The target is CutA, a divalent cation tolerance protein from Maritimibacter. The site of interest spans several strands, neighbouring loops and the end of a helix, and it mixes acidic side chains with aromatic rings and prolines.

Target sequence: MTDAVEVQITYPDEAAAHGAAAMLVEARLIACGQVGRVTSVYTWEGAVEDEPEWLLTAKTLHAALPALAERVRASHPYDVPQITALPVAWSTPDYLAWIAESVDA

Starting antibody Fv: VH: QVHLEESGGGLVKPGGSLRLSCVASGFTFSKKGMSWIRQAPGKGLEWLSYINKLGNRTSNADSMKGRFTISRDNARSSLYLQVHSLRVEDTAVYYCARYDRHGKQGALYLDHWGQGTLVTVSS VL: QSALTQPPSASGTPGQRVTISCSGSSSIVGSRKLHWYQQLPGTAPKLLIYSDFFRASGVPDRFSGSRSGTSASLAISGLRSEDEADYYCAAEDKRRSRFVFGTGTKVTVL

A model of the two together, with the target as the first chain:
């Protein structure tokens, strides 16, 4: 089990997701982020919704999660944004070292 | 280009009724929730009613008190406000507006407005 | 009485910075994102700022939103004569299934 985590954060548009990735990298809260378009499917007011969103997938350290979550909540356009972390069970040693070097925990 | 066009306003006596219409173009009407908002002369904006994209859920301001009914016809890209038992204080410009929101936890905001239709209630 | 309160007016000369506050209960302002609308004289409102900070498409960056506790603010830097308008904050009140507009602020350019 590594100290690294992958964090998933959804945004309503591409500009918001890209801006968040840049802000979080610059703040040294994440090592990197990938932005991809997803379709979110969920029930709202009795109807199944099928809407585009942009998923930011970020690499960081478990120790950085409180500061990361606080920064995302303060800047996110949603009332209750998705901020979910998945443990990185394994990665190459050089990649793990780069994550740790890039993040201020 | 998103366009919303209200119609059906005019001069009405107290106790009368009107049906306001809003025709939408430039977007998929059936994918967006809609609202009516009014503004009395020299006054601020007053939210009146919301209807979801399917038309099967609505919410209403207390000021409507069962006198106003919001509805929509997705086949005609049209939003309606049926207004009954009109009073002088209902004199206002009535706007239709489109909501945007992403995800179940997204904040709702009105991203596009029509030009408004004037309702004047006077004896 | 509106749940979102704004000063009735604000003014400045061209080039100055004008700030408009929006305050309300902690259950709305403290827990909900706020939006800002501009209404030029004789026209319909238009969206300026959504979700506290984000500018709507085509809105110049001299308009900005901010938040502190139970208060939110709209700032207009580099004030121009075309900014003379009424400005409204707004928020969803999910508990009451309502949308609420602030009381409005008339901005005058001197």
């Amino acid at each position: 089990m590594t100290d690294a985590v992958e964090v998933q954060i959804t945004y309503p548009d591409e500009a918001a997701a890209h801006g968040a990735a840049a802000m979080l990298v610059e703040a040294r809260l994440i090592a990197c982020g990938q932005v991809g378009r997803v379709t979110s499917v969920y029930t709202w007011e009795g109807a199944v919704e099928d809407e585009p969103e942009w998923l930011l997938t970020a690499k960081t350290l478990h120790a950085a999660l409180p500061a990361l979550a606080e920064r995302v909540r303060a800047s996110h356009p949603y009332d209750v944004p998705q901020i979910t972390a998945l443990p990185v069970a394994w990665s190459t040693p050089d990649y793990l070292a780069w994550i740790a070097e890039s993040v201020d925990a | 280009q998103v366009h919303l066009e209200e119609s059906g306003g005019g001069l009405v006596k107290p106790g009368g009724s009107l049906r306001l219409s809003c025709v939408a173009s430039g977007f998929t009407f059936s994918k967006k929730g809609m609202s009516w908002i009014r503004q009395a002369p020299g006054k601020g904006l007053e939210w009146l009613s919301y209807i979801n994209k399917l038309g099967n859920r609505t919410s209403n301001a207390d000021s409507m008190k069962g006198r106003f009914t919001i509805s929509r016809d997705n086949a005609r890209s049209s939003l309606y406000l049926q207004v009954h038992s009109l009073r002088v204080e209902d004199t206002a410009v009535y706007y239709c507006a489109r909501y945007d929101r992403h995800g179940k936890q997204g904040a709702l905001y009105l991203d596009h407005w029509g030009q408004g239709t004037l309702v004047t209630v006077s004896s | 009485q509106s749940a979102l309160t704004q000063p009735p007016s604000a003014s400045g000369t061209p080039g100055q910075r004008v700030t408009i506050s929006c305050s309300g209960s902690s259950s709305i302002v403290g827990s909900r994102k706020l939006h800002w609308y501009q209404q030029l004289p004789g026209t319909a409102p238009k969206l300026l700022i959504y979700s506290d900070f984000f500018r709507a498409s085509g809105v110049p960056d001299r308009f900005s939103g901010s938040r502190s506790g139970t208060s939110a603010s709209l700032a207009i830097s580099g004030l121009r004569s075309e900014d003379e308008a009424d400005y409204y904050c707004a928020a969803e009140d999910k508990r009451r299934s309502r949308f609420v507009f602030g009381t409005g602020t008339k901005v005058t350019v001197l």

Binder residues are marked VH or VL and numbered sequentially along each chain, without an antibody numbering scheme. Unmarked residues belong to CutA. Every complex here is a computed model, and every binding outcome is a prediction drawn from such models, with nothing measured.

Each step applies a set of swaps to the current lead, the best design so far. The first lead is the starting Fv, which has no reliably modelled position on CutA.

## Step 1

The predicted outcome of VL Y50E, VL S51A and VL F54T is a loss of binding. These swaps trade aromatic or hydroxyl groups in and beside CDR-L2 for smaller side chains. Neither design docks convincingly, so contacts cannot explain the difference. The starting Fv remains the lead.

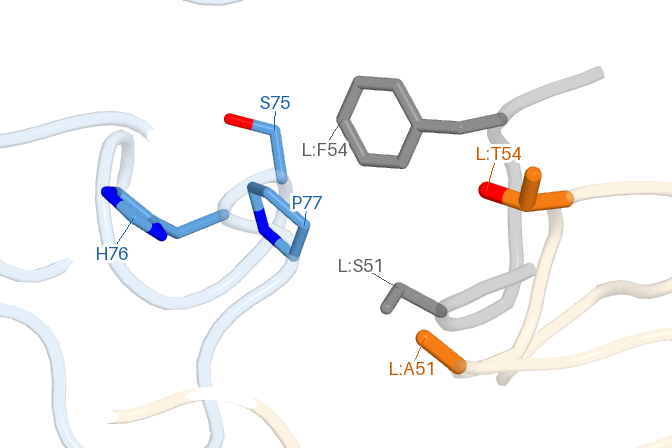
VL F54T and VL S51A near S75, H76 and P77, with old side chains gray, new ones orange and target residues blue. Dashes in these pictures mark polar contacts in a single prediction; the discussion ignores those that don't recur across predictions.

## Step 2

With VH Q105G and VL K94R, the binder is predicted to bind far more tightly. A defined pose emerges, in which VH G105 of CDR-H3 forms backbone-to-backbone hydrogen bonds with D79 and V80. VL R94, in CDR-L3, makes no lasting contact. Glycine's flexibility may help the main chains pair, although neither swap is tested alone. Both enter the current lead.

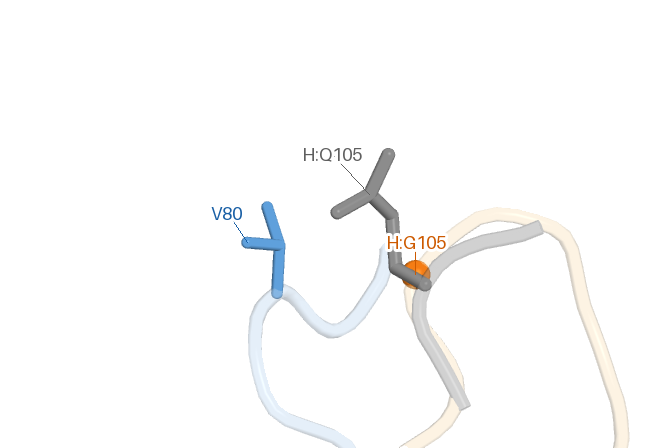
VH Q105G beside V80.

## Step 3

VL R32W and VL F54L: predicted binding deteriorates sharply against the current lead. In the lead, VL R32 of CDR-L1 forms a salt bridge with D79, and VL F54 rests against P77. Tryptophan cannot supply the charge, and leucine lacks the flat face that suits a proline ring. The pose becomes uncertain, and both swaps are dropped.

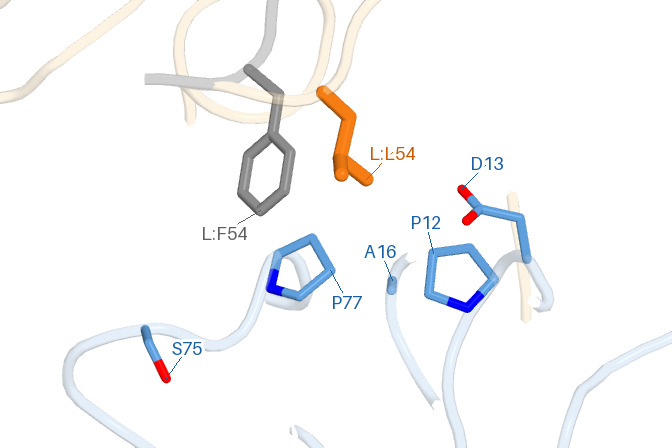
VL F54L near P12, S75 and P77.

## Step 4

VL I28L, VL F53M and VL R98A render the binder less potent in the prediction. VL M53 lies against S75 just as the phenylalanine does, and the other two positions make no stable contact before or after. The contacts leave this loss unexplained, and the lead stands.

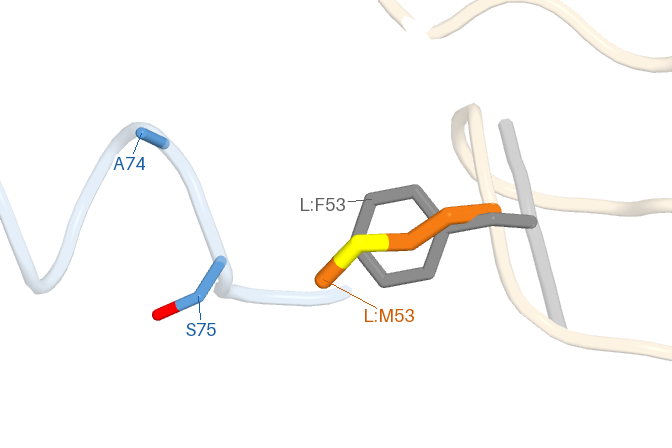
VL F53M beside A74 and S75.

## Step 5

The computed outcome of VH N52S, VH G103S and VH G105Y is weaker binding. In CDR-H2, VH S52 loses asparagine's hydrogen bond to the E45 backbone. VH S103 touches Y42 but lacks glycine's backbone hydrogen bonds to Y42 and E51, and VH R101 also loses its bond to Y42. VH Y105 preserves the backbone pairing and leans on V80. The lost bonds plausibly outweigh the new contacts, including those from VH N56 and VH K104. The lead is unchanged.

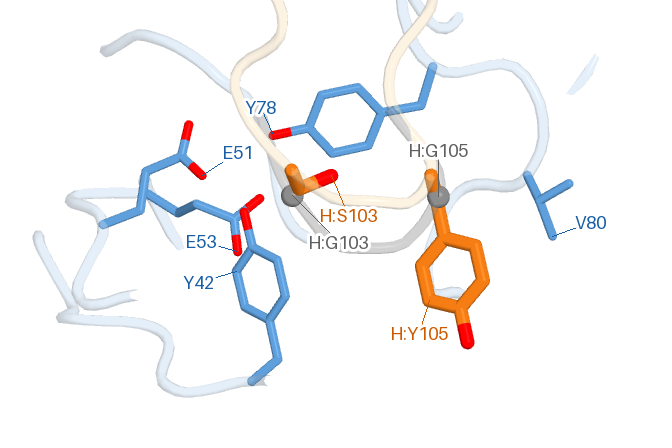
VH G105Y and VH G103S among Y42, E51, Y78 and V80.

## Step 6

With VH R57H, VH G103L and VL K33L, the binder is expected to bind far less tightly. No dependable pose remains. In the lead, VH R57 lies against E45 and VH G103 bonds to Y42 and E51. VL K33 stretches along P77, Y78 and D79, hydrogen-bonding to the H76 backbone, which a leucine side chain cannot do. Several contacts are at risk together, and the set is discarded.

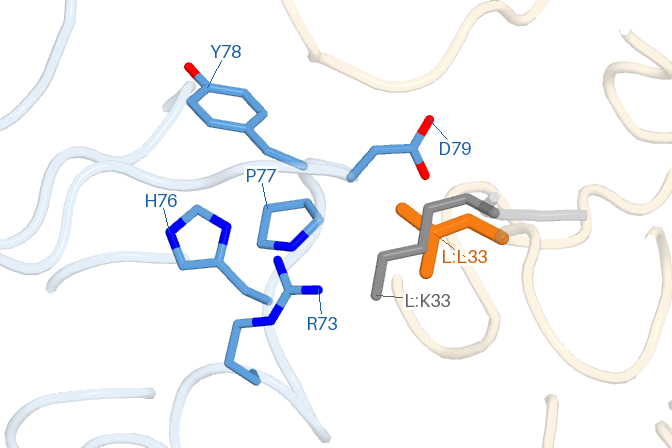
VL K33L beside R73 and the stretch from H76 to D79.

## Step 7

VH G105N and VH G106P: modelled binding falls steeply. VH G106 only grazes Y78 and D79 in the lead, but it adjoins the backbone pairing of VH G105. Replacing both glycines, one with rigid proline, may deny CDR-H3 the shape that pairing needs. The variant cannot be placed reliably, and the lead stays.

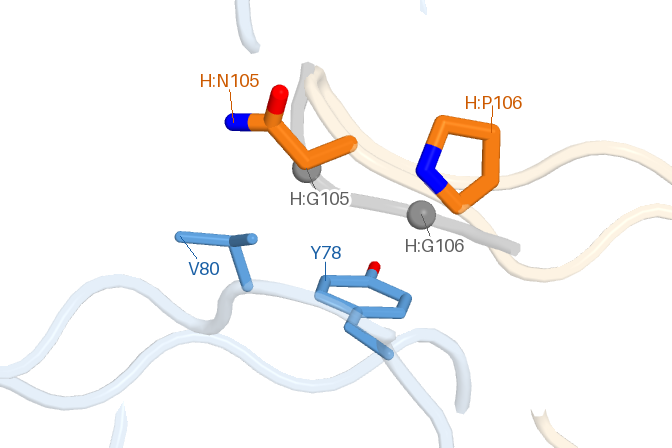
VH G105N and VH G106P near Y78 and V80.

## Step 8

VH R101V, VH G103D and VL R98Y make the predicted binding far weaker. The docking becomes unreliable. Valine cannot reproduce the hydrogen bond from VH R101 to Y42, and may not reach W44 as arginine does. Aspartate puts negative charge where VH G103 approaches E51, so repulsion is plausible. VL R98 has no regular contact to lose. None is kept.

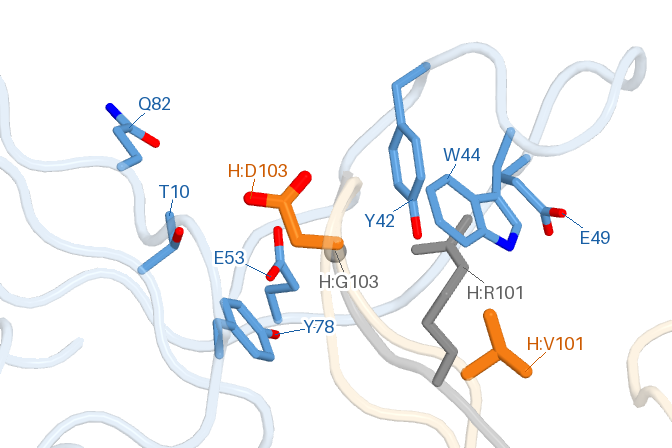
VH G103D and VH R101V near Y42, W44, E49 and E53.

## Step 9

The outcome of VH R57D and VH G103T is a large predicted loss. Where VH R57 rests on E45, aspartate now sets like charges side by side. VH T103 touches Y42 without glycine's backbone bonds, and the bond from VH R101 to Y42 disappears, as in step 5. Repulsion and a disturbed loop probably both contribute. The lead holds.

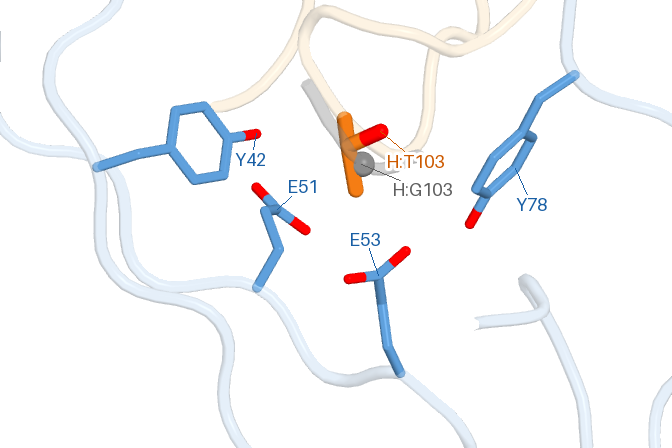
VH G103T among Y42, E51, E53 and Y78.

## Step 10

With VH K53T, VH L54R and VL K33P, computed binding is far weaker. The model settles on no clear pose. Threonine removes the charge with which VH K53 pairs with E49, and arginine replaces the nonpolar VH L54 against A47. Proline has neither the amine nor the backbone NH of VL K33, which bonds to H76 and D79. All three are rejected.

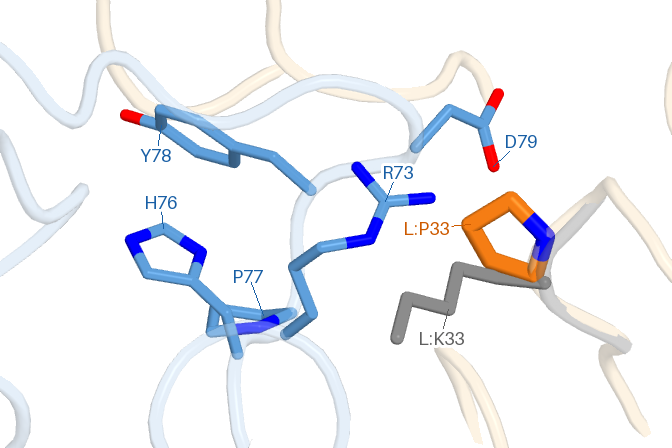
VL K33P, laid onto the earlier design's pose, near R73, H76 and D79.

## Step 11

VH L54W and VL S51I: expected binding drops far below the current lead's. VL S51 sits against P77 and hydrogen-bonds to its backbone, a job suited to a small hydroxyl that isoleucine lacks. Tryptophan may also crowd the spot where VH L54 meets A47. With no trustworthy pose, neither idea can be checked, and the lead is retained.

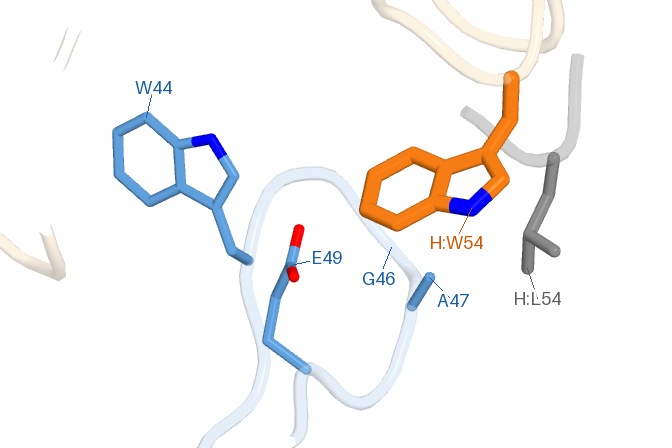
VH L54W near W44, G46, A47 and E49.

## Step 12

VH Y50F and VL F54E leave the binder far less potent in the model. Its placement is again uncertain. VH Y50 lies against E45 in the lead, and phenylalanine removes a hydroxyl suited to that acidic neighbour. Glutamate replaces the VL F54 ring on P77, bringing negative charge to an already acidic site. Either could hurt, and neither is kept.

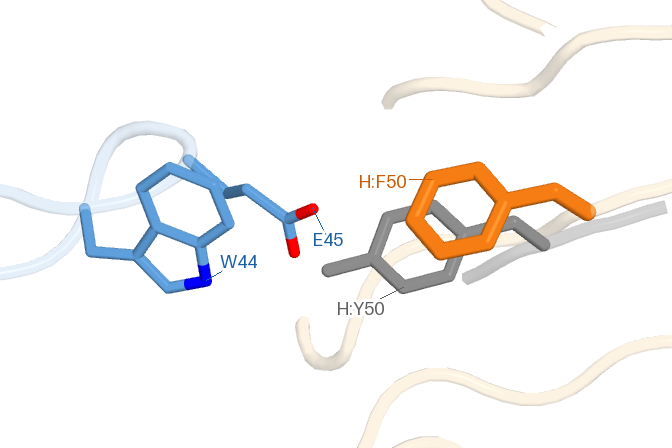
VH Y50F beside W44 and E45.

## Step 13

The predicted outcome of VH R57L, VH A107S and VL F54P is a large loss of binding. In the lead, VH R57 contacts E45, VH A107 skims P77 to D79, and VL F54 covers P77. Losing that ring again is one candidate cause, but the variant has no secure pose to inspect. The lead carries on.

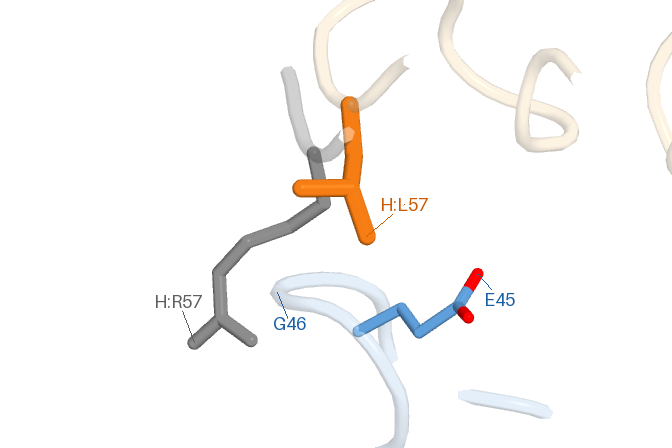
VH R57L beside E45 and G46.

## Step 14

With VH D100Y, VH K104S and VL F53I, the binder is predicted to bind more tightly. The swapped residues explain little: VH position 100 still makes no stable contact, VH S104 meets Y42 as lysine did, and VL I53 eases off S75.

Elsewhere, VH R57 gains a salt bridge with E45, and VH H102 settles against E51 and bonds to the P52 backbone, while VL K33 loses its packing with P77. The benefit may therefore be indirect, through loop positioning. All three swaps join the current lead.

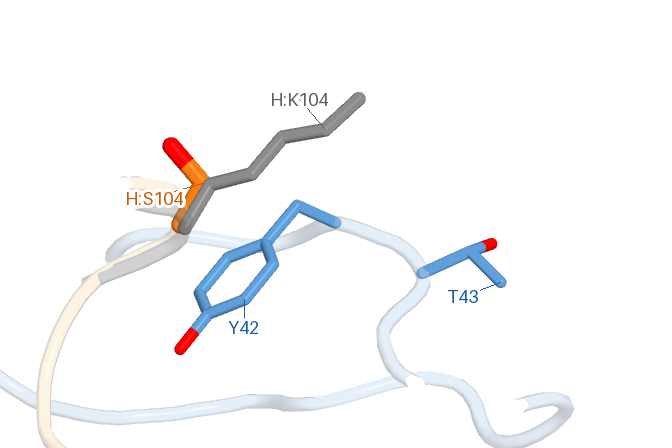
VH K104S beside Y42 and T43.

## Step 15

VH L54K, VH G106F and VL S51Y: computed binding deteriorates greatly. VH F106 gains packing with W44 and V80, and VL Y51 spreads across P77 to D79, but serine's bond to the P77 backbone is gone. VH K54 hardly reaches A47. New bonds form to E45 and E53, while VH N52 and VH R57 lose their polar links to E45, and VH H102 its bond to Y78. The added bulk may displace the loops, and the lead stays.

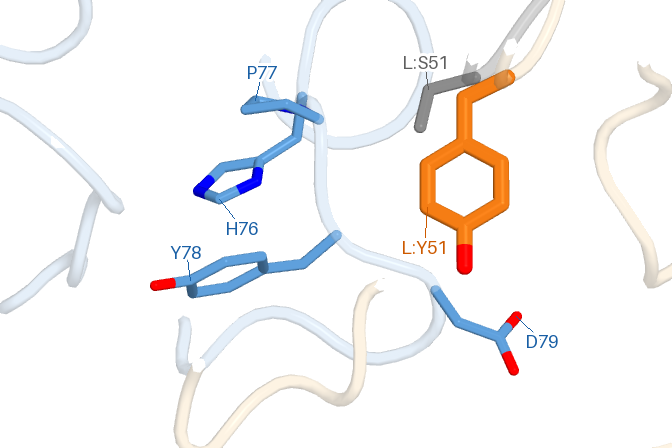
VL S51Y beside H76, P77, Y78 and D79.

## Step 16

VH R101P, VH S104R and VH A107V render the binder far less potent, by prediction. VH R104 adds a hydrogen bond to T10 and a salt bridge with E53, and VH V107 fits more closely against Y78 and D79. However, VH P101 gives up Y42 and W44, VH H102 lets go of E51 and P52, and the VH R57 salt bridge breaks. These losses seem to outweigh the gains, so the set is dropped.

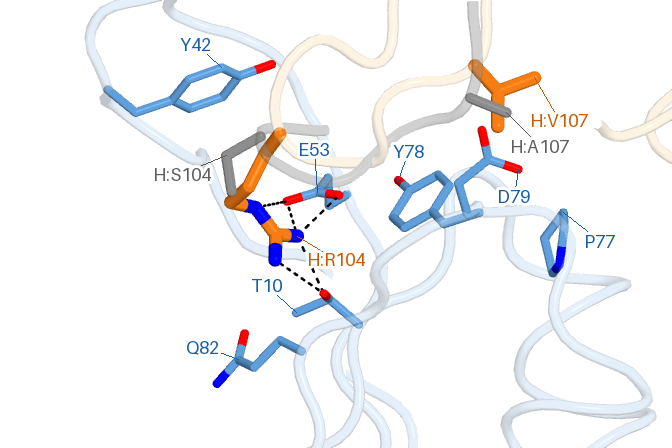
VH S104R and VH A107V near T10, Y42, E53, Y78 and D79.

## Step 17

The modelled outcome of VH G103S and VL F54D is much weaker binding. VH S103 touches Y42 and Y78 and bonds to E53, yet again forfeits glycine's backbone bonds to Y42 and E51. VL D54 merely brushes P77, where phenylalanine covers both H76 and P77. Both positions lose contacts that appear valuable, and the lead is unchanged.

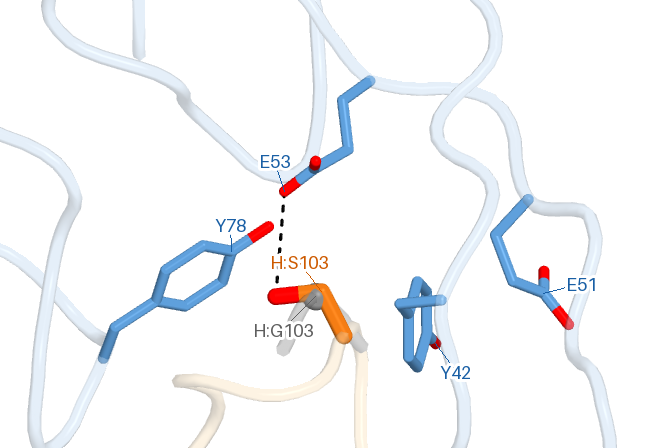
VH G103S among Y42, E51, E53 and Y78.

## Step 18

With VH R57I, VH H102K and VH S104H, the binder is expected to bind more tightly. VH K102 forms a salt bridge with E51 while keeping the contact with P12 and the bond to the P52 backbone. VH H104 uses its polar ring both to pack against T10 and Y42 and to hydrogen-bond with E53 and Q82.

VH I57 gives up the salt bridge but still rests on E45, which now takes a hydrogen bond from VH Y50. VH L108 reaches W44 as VH L54 leaves A47. The three swaps share the credit and are carried forward.

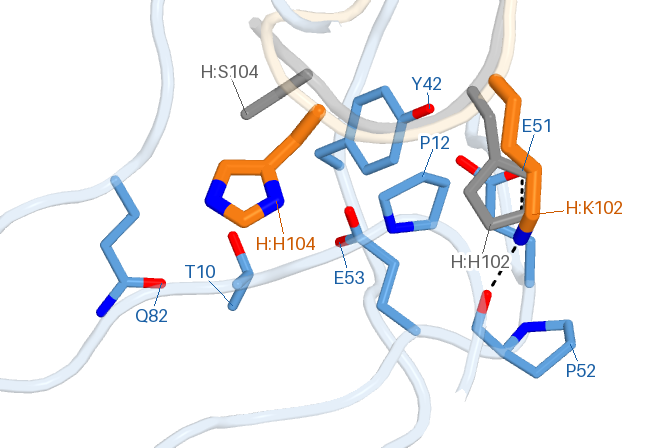
VH H102K and VH S104H among T10, P12, Y42, E51, E53 and Q82.

## What CutA asks of a binder

The best design overall is the lead from step 18. It carries VH R57I, VH D100Y, VH H102K, VH K104H, VH Q105G, VL F53I and VL K94R. Its interface is modelled with confidence, and its predicted binding is far better than the starting Fv's.

Final sequence: VH: QVHLEESGGGLVKPGGSLRLSCVASGFTFSKKGMSWIRQAPGKGLEWLSYINKLGNITSNADSMKGRFTISRDNARSSLYLQVHSLRVEDTAVYYCARYYRKGHGGALYLDHWGQGTLVTVSS VL: QSALTQPPSASGTPGQRVTISCSGSSSIVGSRKLHWYQQLPGTAPKLLIYSDIFRASGVPDRFSGSRSGTSASLAISGLRSEDEADYYCAAEDRRRSRFVFGTGTKVTVL

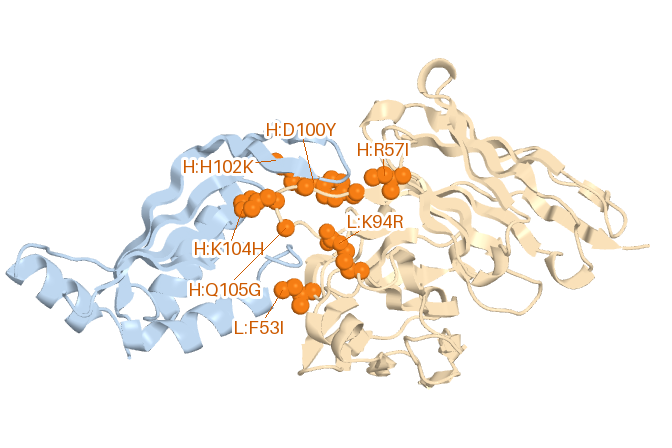
The whole final complex, with the target pale blue, the binder pale orange and side chains that differ from the start as orange spheres.

The predictions favor a CDR-H3 that binds through its backbone as well as its side chains. Glycine suits VH 103, against Y42 and E51, and VH 105, against D79 and V80. Around them, the models favor arginine at VH 101 for Y42 and W44, lysine at VH 102 for E51, and a polar ring at VH 104 for E53 and Q82.

In CDR-H2, the favored arrangement has a positive charge at VH 53 facing E49, with VH Y50 bonding to E45 and isoleucine or arginine at VH 57 packing against it. VL holds the loop from H76 to D79 through basic VL R32 and VL K33, the small hydroxyl of VL S51 and the aromatic ring of VL F54.

Since swaps always come in groups, the cautions are inferences. Every set that replaces VH G103 or VL F54 fares worse, as does every set that introduces proline or an acidic residue. The predictions favor avoiding those changes, and adding packing or charge pairs only where the backbone hydrogen bonds at the heart of the interface survive.